User: The target is a bacterial PBP domain-containing protein, and the binder is a 63-residue minibinder.

Target: MPISKRKLPIRLTVILASMVFHWAGVNSAFADDEQEGLVAIVAHLATPVNDLSINQLRQIFLAEQQFWNDKSRITILIRAPTAFERTLVLNQIYRMSEQQFRQYWIGKLFRAEVSGGPKIVFSSEMALELITAIPGSITFMPVSAVNDSVKLVSIDGKLPGDPEYPL

Starting design: PEIEEVKELLKELVEIDPDLKKAAENLMEWIEQYPDDEEMYPEAAETLKKIKRKLKKKEKEKQ

The two are predicted to dock like this:
Amino acid sequence: MPISKRKLPIRLTVILASMVFHWAGVNSAFADDEQEGLVAIVAHLATPVNDLSINQLRQIFLAEQQFWNDKSRITILIRAPTAFERTLVLNQIYRMSEQQFRQYWIGKLFRAEVSGGPKIVFSSEMALELITAIPGSITFMPVSAVNDSVKLVSIDGKLPGDPEYPL
Amino acid sequence: PEIEEVKELLKELVEIDPDLKKAAENLMEWIEQYPDDEEMYPEAAETLKKIKRKLKKKEKEKQ
């Protein structure tokens, strides 16, 4: 009776150990790639927020909420076309195509619901310069561009690289 | 041509309702940030035409 020769258990053990070793290496590589492509929400250091729900973030970016709790005006900076972080934010936060985005702001401005649309930035360096210069400002940028001069804002308690982070 | 059409439409809308003057100025300032967007001015013109038709219909109904 060859019960001690359970070749299937021996082969399963070798396969399992190989899969665990391979899985660990693959996960590390995938995590690095995801962080390089991730987009952070950042604000002026004095902005009275550290975390926003996804719905609050959307309301702010749509200018449906125009003031922080300290009554300072929210200034929205948005990256110009065709940066990947703009496309991601339009899709995940605004839930709009470029055409829908144009139509939204044209209508909102002409109905006088706002006095200006989102201000355009043409680079992460420009975004950093304006975020630090304008109290109450909020924007987005690649995680790789974030430094200590700006406040990182979490979304539903999550930061870039966390599971279920929407950007 | 499309920028001049937008400017003319805005002028007409402000003549119908002078309270729109600041909104028209704010709209022009914002859309001018997109000088290379071939769709911005045509889409603004189409939106403004729809608004003009609605305002003129309201004026006739009040008469």
């Amino acid at each position: 009776m060859p019960i001690s020769k359970r070749k299937l258990p021996i082969r399963l053990t070798v396969i399992l150990a190989s899969m665990v070793f391979h899985w660990a290496g693959v996960n590390s590589a995938f995590a690095d790639d995801e962080q390089e492509g991730l987009v952070a929400i950042v604000a002026h250091l004095a902005t009275p927020v550290n975390d926003l729900s996804i719905n609050q973030l959307r309301q702010i970016f749509l200018a449906e909420q125009q003031f922080w709790n300290d009554k300072s005006r929210i200034t929205i900076l948005i990256r110009a076309p065709t940066a990947f972080e703009r496309t991601l934010v339009l899709n995940q936060i605004y839930r709009m195509s470029e055409q829908q985005f144009r139509q939204y702001w044209i209508g909102k401005l002409f109905r006088a619901e706002v006095s200006g649309g989102p201000k355009i930035v043409f680079s992460s360096e420009m975004a950093l310069e304006l975020i630090t210069a304008i109290p109450g400002s909020i924007t987005f940028m690649p995680v790789s561009a974030v430094n200590d001069s700006v406040k990182l804002v979490s979304i539903d308690g999550k930061l870039p690289g966390d599971p279920e982070y929407p950007l | 041509p499309e920028i001049e059409e937008v400017k003319e439409l805005l002028k007409e809308l402000v003549e119908i309702d002078p309270d729109l003057k600041k909104a028209a100025e704010n709209l022009m300032e914002w859309i001018e940030q997109y000088p290379d967007d071939e769709e911005m001015y045509p889409e603004a013109a189409e939106t403004l035409k729809k608004i003009k038709r609605k305002l003129k219909k309201k004026e006739k109904e009040k008469q």

How does the design sit?

Advisor: All structures and outcomes here come from computation, not experiment. The binder's Leu10, Leu13, Leu20, Ala23, Leu48 and Ile51 surround target Phe110. Binder Leu27 rests against target Ile106 and Leu109, and binder Trp30 against target Trp105, Leu109, Gly117 and Pro118. The binder's Asn26, Trp30 and Gln33 hydrogen-bond to the target backbone at Ser115, Pro118 and Ile120, respectively, while its Asp37 and Glu43 form salt bridges with target Arg102.

User: Does p.Ala23Tyr leave the target bound more firmly than the starting design does?

Advisor: No, far less firmly, by prediction. Binder Ala23 lies against target Phe110, and with tyrosine there no reliable binding arrangement emerges. The large ring probably cannot fit where a methyl group did.

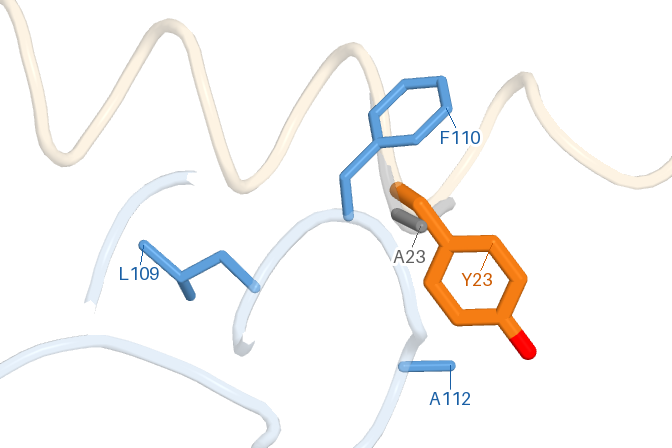
p.Ala23Tyr near target Leu109, Phe110 and Ala112, with the old side chain gray, the new one orange and target residues blue. Each close-up shows one of several predicted models, with close polar atoms joined by dashes; the text follows the consensus of the predictions, so the two can differ.

User: Would p.Leu27Ser be considered an affinity-maturing mutation?

Advisor: No, it erodes predicted affinity. Leucine nestles against target Ile106 and Leu109, whereas serine only grazes them and Phe110. Binder Trp30 trades its Pro118 hydrogen bond for one to the backbone of target Arg102, and binder Glu43 loses its salt bridge. A small polar side chain seems to leave this hydrophobic patch underfilled.

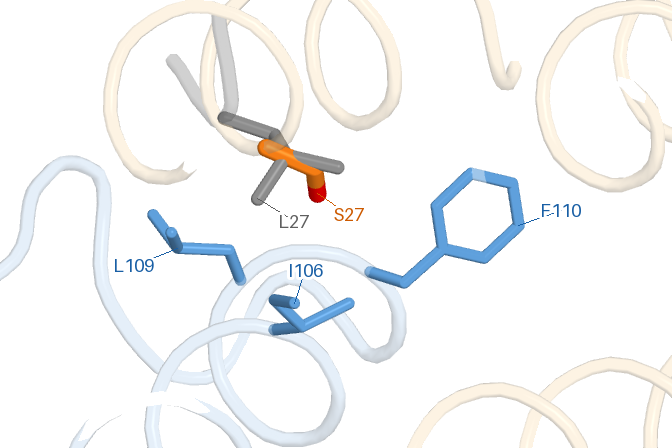
p.Leu27Ser beside target Ile106, Leu109 and Phe110.

User: Is binding gained or reduced with p.Leu13Tyr + p.Leu27Lys + p.Met40Tyr?

Advisor: Sharply reduced, in the model, with no dependable placement on the target. The original side chains touch target Phe110, Ile106 with Leu109, and Arg102, respectively. Burying lysine's charge could be costly, but either tyrosine could also crowd the interface.

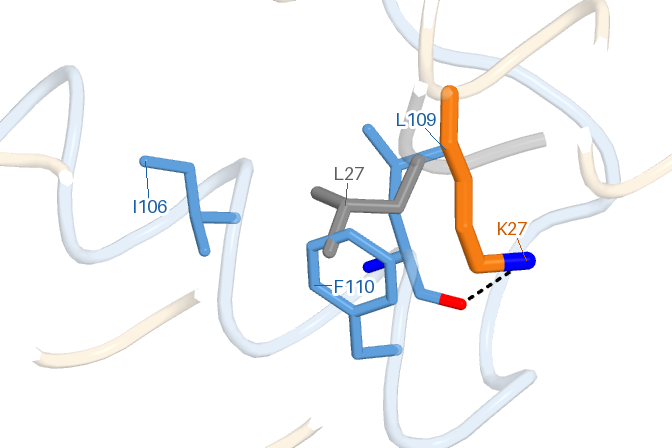
p.Leu27Lys with target Ile106, Leu109 and Phe110.

User: Is the p.Ala23Ile + p.Trp30Glu + p.Met40Asp variant a gain or a loss for binding?

Advisor: Seemingly a large loss, as predicted, and its docking is uncertain. Glutamate replaces the broad ring lying against target Trp105 and Leu109, isoleucine adds bulk by Phe110, and aspartate replaces the methionine beside Arg102. Losing the ring is a plausible cause, though it is not isolated.

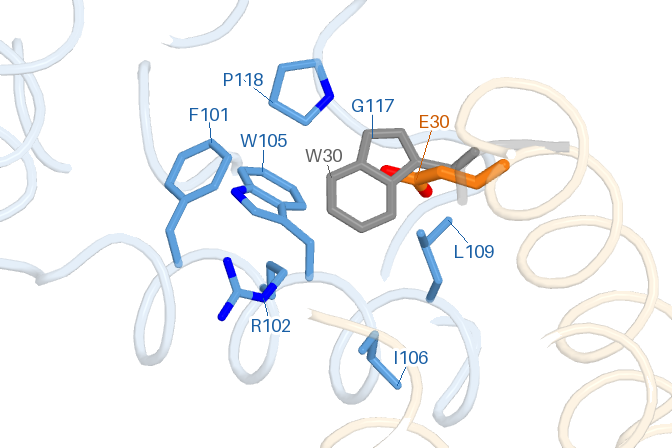
p.Trp30Glu laid onto the incumbent's pose, near target Trp105, Leu109 and Pro118.

User: Is p.Asn26Asp + p.Leu27Tyr + p.Ala44Ser an improvement over the incumbent?

Advisor: No, it is a long predicted step backward, with no trustworthy complex. Aspartate lacks the side-chain hydrogen-bond donor that Asn26 can offer the backbone of target Ser115. Tyrosine and serine also bring hydroxyls near nonpolar target Ile106, which Ala44 only brushes. Any of these might contribute.

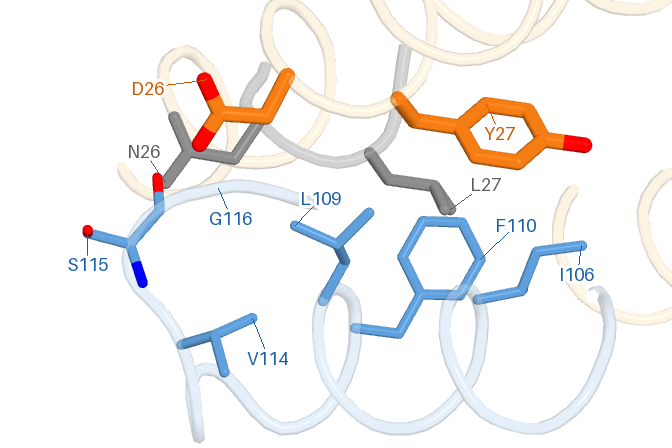
p.Asn26Asp + p.Leu27Tyr near target Ile106, Leu109 and Ser115.

User: Does p.Leu27Phe + p.Ile31Lys + p.Glu43Phe raise, lower or preserve binding?

Advisor: It lowers modelled binding. Binder Phe27 keeps target Ile106 but swaps Leu109 for Phe110, which loses touch with binder Leu10, Leu13 and Leu20. Binder Phe43 meets target Gln99 and Gln103 in place of the Arg102 salt bridge. Position 31 makes no lasting contact either way. The disturbed Phe110 pocket and the lost charge pair are both suspects.

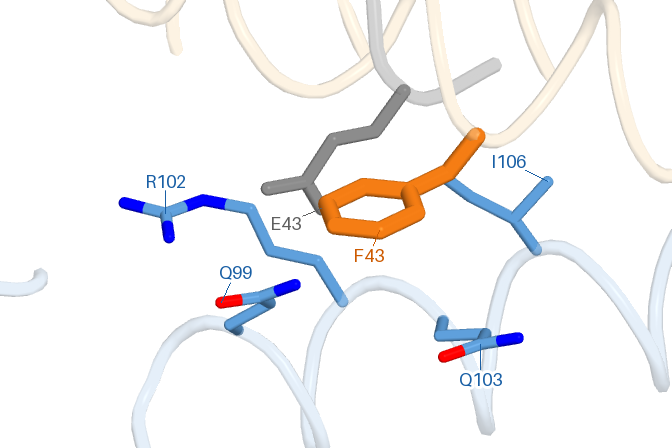
p.Glu43Phe among target Gln99, Arg102, Gln103 and Ile106.

User: I'm curious whether p.Tyr34Ile holds the target more firmly than the incumbent does.

Advisor: Yes, more firmly, according to the prediction, so it becomes the incumbent. In this binder loop, tyrosine touches target Pro81 and Ile120 and hydrogen-bonds to Arg86. Isoleucine retains only Ile120. A compact hydrophobic side chain may suit that neighbor, but the contacts alone do not explain the gain.

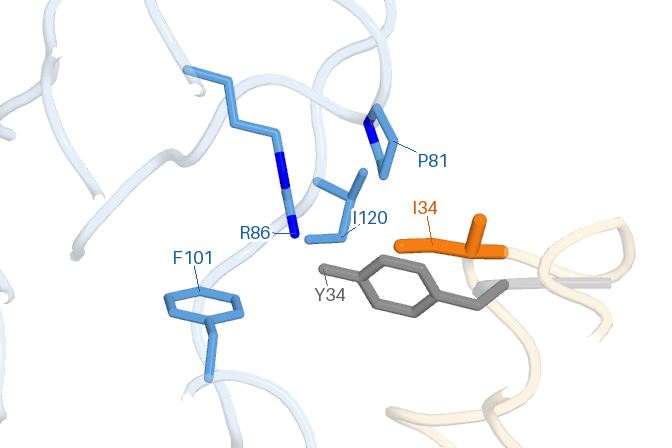
p.Tyr34Ile with target Pro81, Arg86, Phe101 and Ile120.

User: Would p.Gln33Asp + p.Glu43Lys + p.Glu46Val count as affinity maturation?

Advisor: No, predicted affinity erodes badly, and no convincing bound structure appears. Lysine puts a positive charge where Glu43 pairs with target Arg102, probably causing repulsion. Aspartate may also be unable to replace Gln33's bond to the backbone of target Ile120. Binder Glu46 has no stable contact to lose.

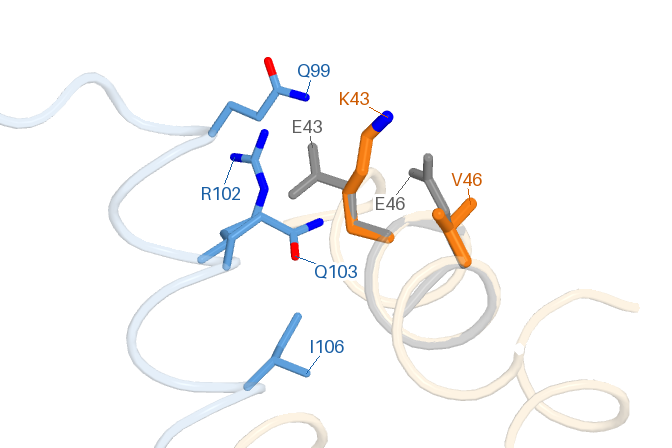
p.Glu43Lys + p.Glu46Val laid onto the incumbent's pose, near target Gln99, Arg102, Gln103 and Ile106.

User: With p.Ala23Pro + p.Ala24Ser + p.Thr47Ile, is binding gained or reduced?

Advisor: Gained, computationally, and these mutations carry forward. Compact Pro23 keeps alanine's contact with target Phe110, and position 24 still only skims it. Binder Ile47 retains target Ile106 and adds Gln103, although binder Asp37 loses its Arg102 salt bridge. More nonpolar coverage on the target helix may help, but no single mutation can be credited.

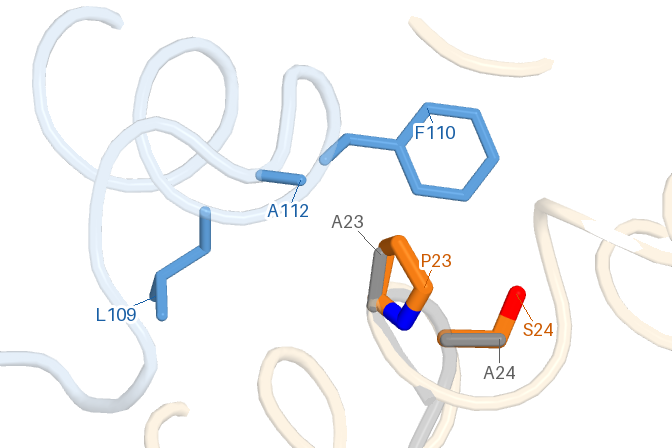
p.Ala23Pro + p.Ala24Ser beside target Leu109, Phe110 and Ala112.

User: In your view, is p.Trp30Phe + p.Gln33Glu + p.Glu39Leu a gain or a loss?

Advisor: Seemingly a heavy loss of predicted binding, with the complex left unresolved. Trp30 bonds to the backbone of target Pro118, and Gln33 now to both Pro118 and Ile120. Neither replacement has a side-chain donor, while leucine removes an acid beside target Arg102. Their separate effects are unknown.

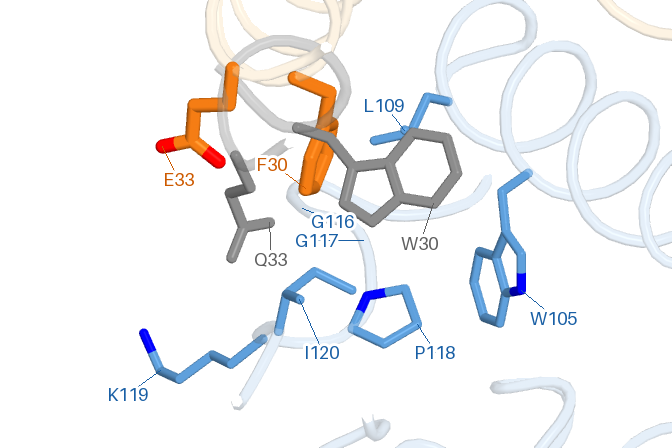
p.Trp30Phe + p.Gln33Glu laid onto the incumbent's pose, near target Trp105, Pro118 and Ile120.

User: Does p.Trp30Tyr + p.Asp36Phe + p.Ile51Ala improve on the incumbent?

Advisor: Yes, it is a predicted improvement and the new incumbent. Binder Tyr30 keeps tryptophan's nonpolar contacts and adds target Ile120, despite losing the Pro118 hydrogen bond. Binder Phe36 reaches target Pro81 and Phe122, where aspartate had no consistent partner, and binder Ala51 still touches Phe110. Binder Pro23 also gains target Ala112, and Asp37 recovers its salt bridge. A wider hydrophobic footprint may explain the combined gain.

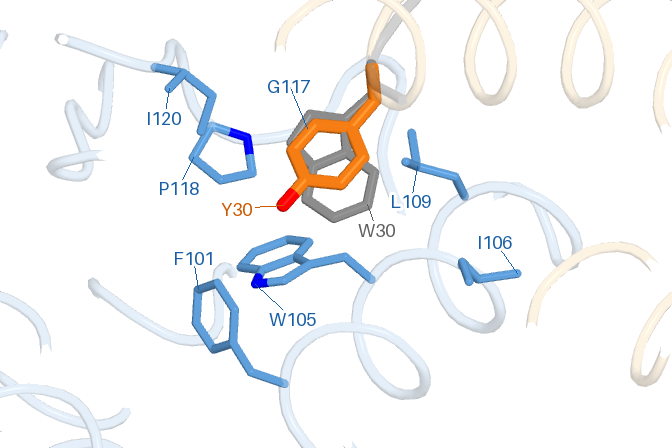
p.Trp30Tyr among target Trp105, Leu109, Pro118 and Ile120.

User: Indicate whether p.Asp37Gln raises, lowers or preserves binding.

Advisor: It greatly lowers predicted binding. Neutral glutamine still touches target Arg102 but cannot form the salt bridge. Binder Phe36 also loses target Phe122, and binder Ile47 loses target Gln103. An earlier variant improved without that bridge, so aspartate may matter for positioning the loop as well as for its charge.

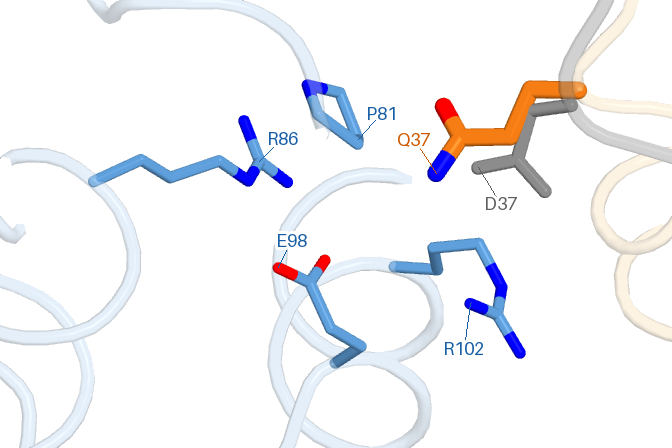
p.Asp37Gln with target Pro81, Arg86, Glu98 and Arg102.

User: Is the target held more firmly with p.Pro23Glu + p.Ala24Ser's serine changed again, p.Ser24Arg, + p.Leu27Glu?

Advisor: No, much less firmly in the prediction, which finds no credible fit. Pro23 touches target Phe110 and Ala112, Ser24 lies at Phe110's edge, and Leu27 covers Ile106 and Leu109. Charged replacements would probably shed water there without finding compensating partners.

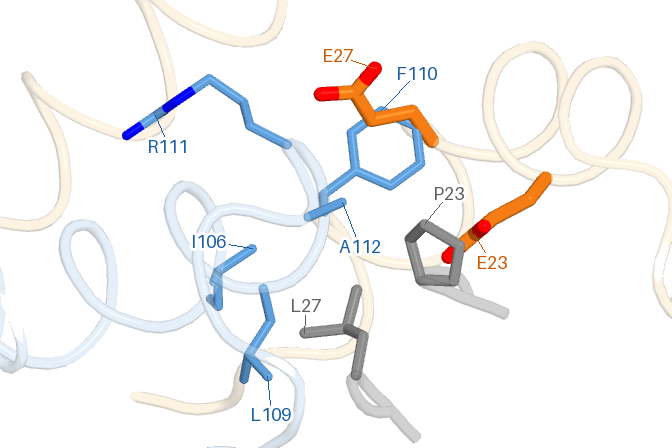
p.Pro23Glu + p.Leu27Glu laid onto the incumbent's pose, near target Ile106, Leu109, Phe110 and Ala112.

User: Would p.Glu39Asp mature affinity?

Advisor: No, computed affinity stays about flat, and the incumbent stands. The shorter acid keeps glutamate's contact with target Arg102 and adds a salt bridge. With binder Asp37 and Glu43 already pairing with that arginine, another partner may add little.

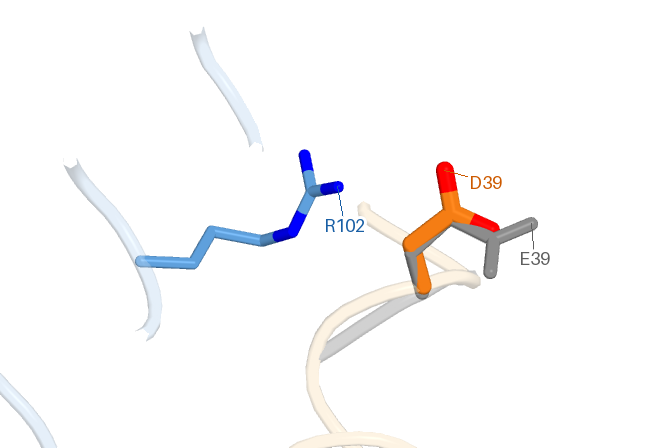
p.Glu39Asp beside target Arg102.

User: Is binding gained or reduced by p.Asn26Ser + p.Gln33Met + p.Phe36Tyr?

Advisor: Strongly reduced, by prediction, with no well-defined complex. Serine may fall short of target Ser115, methionine lacks the amide Gln33 presents to the Pro118 and Ile120 backbone, and tyrosine adds a hydroxyl near target Pro81 and Phe122. Lost backbone bonds are a reasonable but unproven explanation.

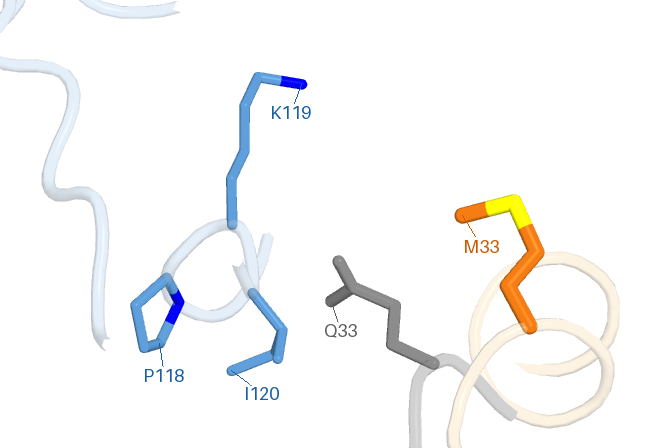
p.Gln33Met laid onto the incumbent's pose, by target Pro118, Lys119 and Ile120.

User: Is the p.Leu13Ile variant a gain or a loss?

Advisor: Seemingly neither; it is a predicted wash, so leucine stays. Both side chains touch target Phe110, and their similar size and hydrophobicity presumably make them interchangeable here.

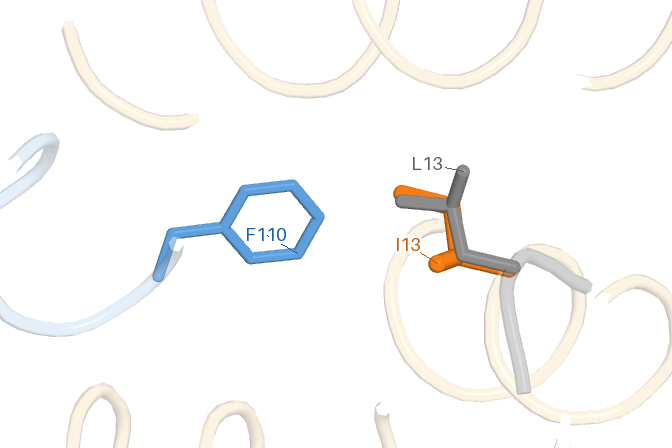
p.Leu13Ile beside target Phe110.

User: Is p.Leu10His an improvement over the incumbent?

Advisor: No, it is a major step backward in the model, and its placement is unreliable. Binder Leu10 helps enclose target Phe110. A polar imidazole probably suits that greasy pocket poorly and may also disturb the binder's own core.

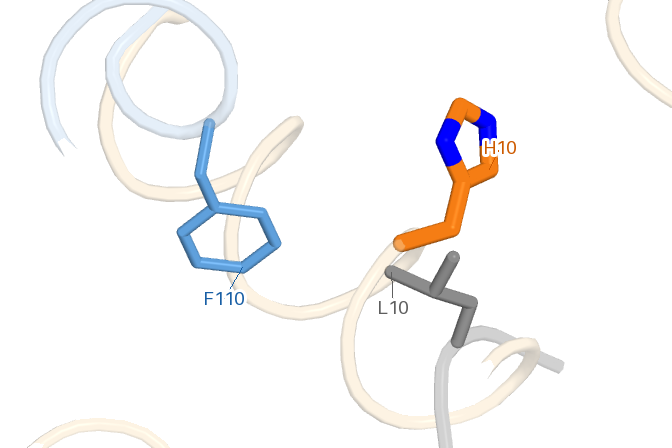
p.Leu10His laid onto the incumbent's pose, beside target Phe110.

User: Which design is best overall?

Advisor: The one carrying p.Ala23Pro + p.Ala24Ser + p.Trp30Tyr + p.Tyr34Ile + p.Asp36Phe + p.Thr47Ile + p.Ile51Ala. It is predicted to bind far better than the start, with a confidently modelled interface.

Final design: PEIEEVKELLKELVEIDPDLKKPSENLMEYIEQIPFDEEMYPEAAEILKKAKRKLKKKEKEKQ

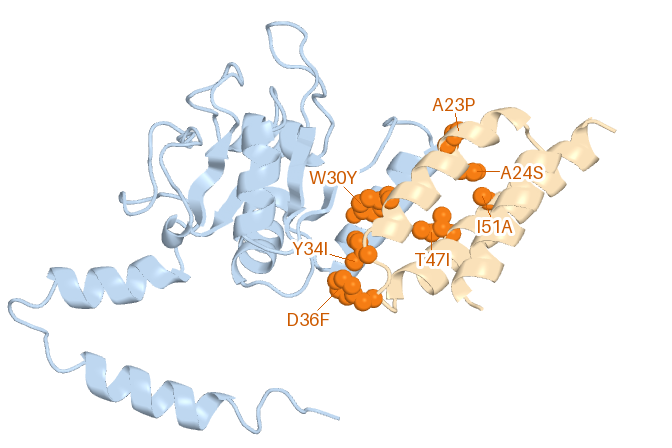
The final complex, with the target pale blue, the binder pale orange and side chains that differ from the start as orange spheres.

User: What does this target want from a binder?

Advisor: The predictions favor a nonpolar pocket for target Phe110, lined by binder positions 10, 13, 20, 48 and 51, with a compact residue at 23. Over target Ile106 and Leu109, they favor leucine at binder position 27, since every variant replacing it fares worse. They also favor isoleucine at 34 against target Ile120 and, on evidence from combined mutations, tyrosine at 30, phenylalanine at 36 and isoleucine at 47.

On the polar side, they favor keeping binder Asn26 and Gln33 for the target's backbone, though neither is changed alone, and the acids Asp37 and Glu43 for target Arg102. They disfavor bulk at binder position 23, polar or charged side chains at 10 and 27, and neutralizing or reversing the charges at 37 and 43.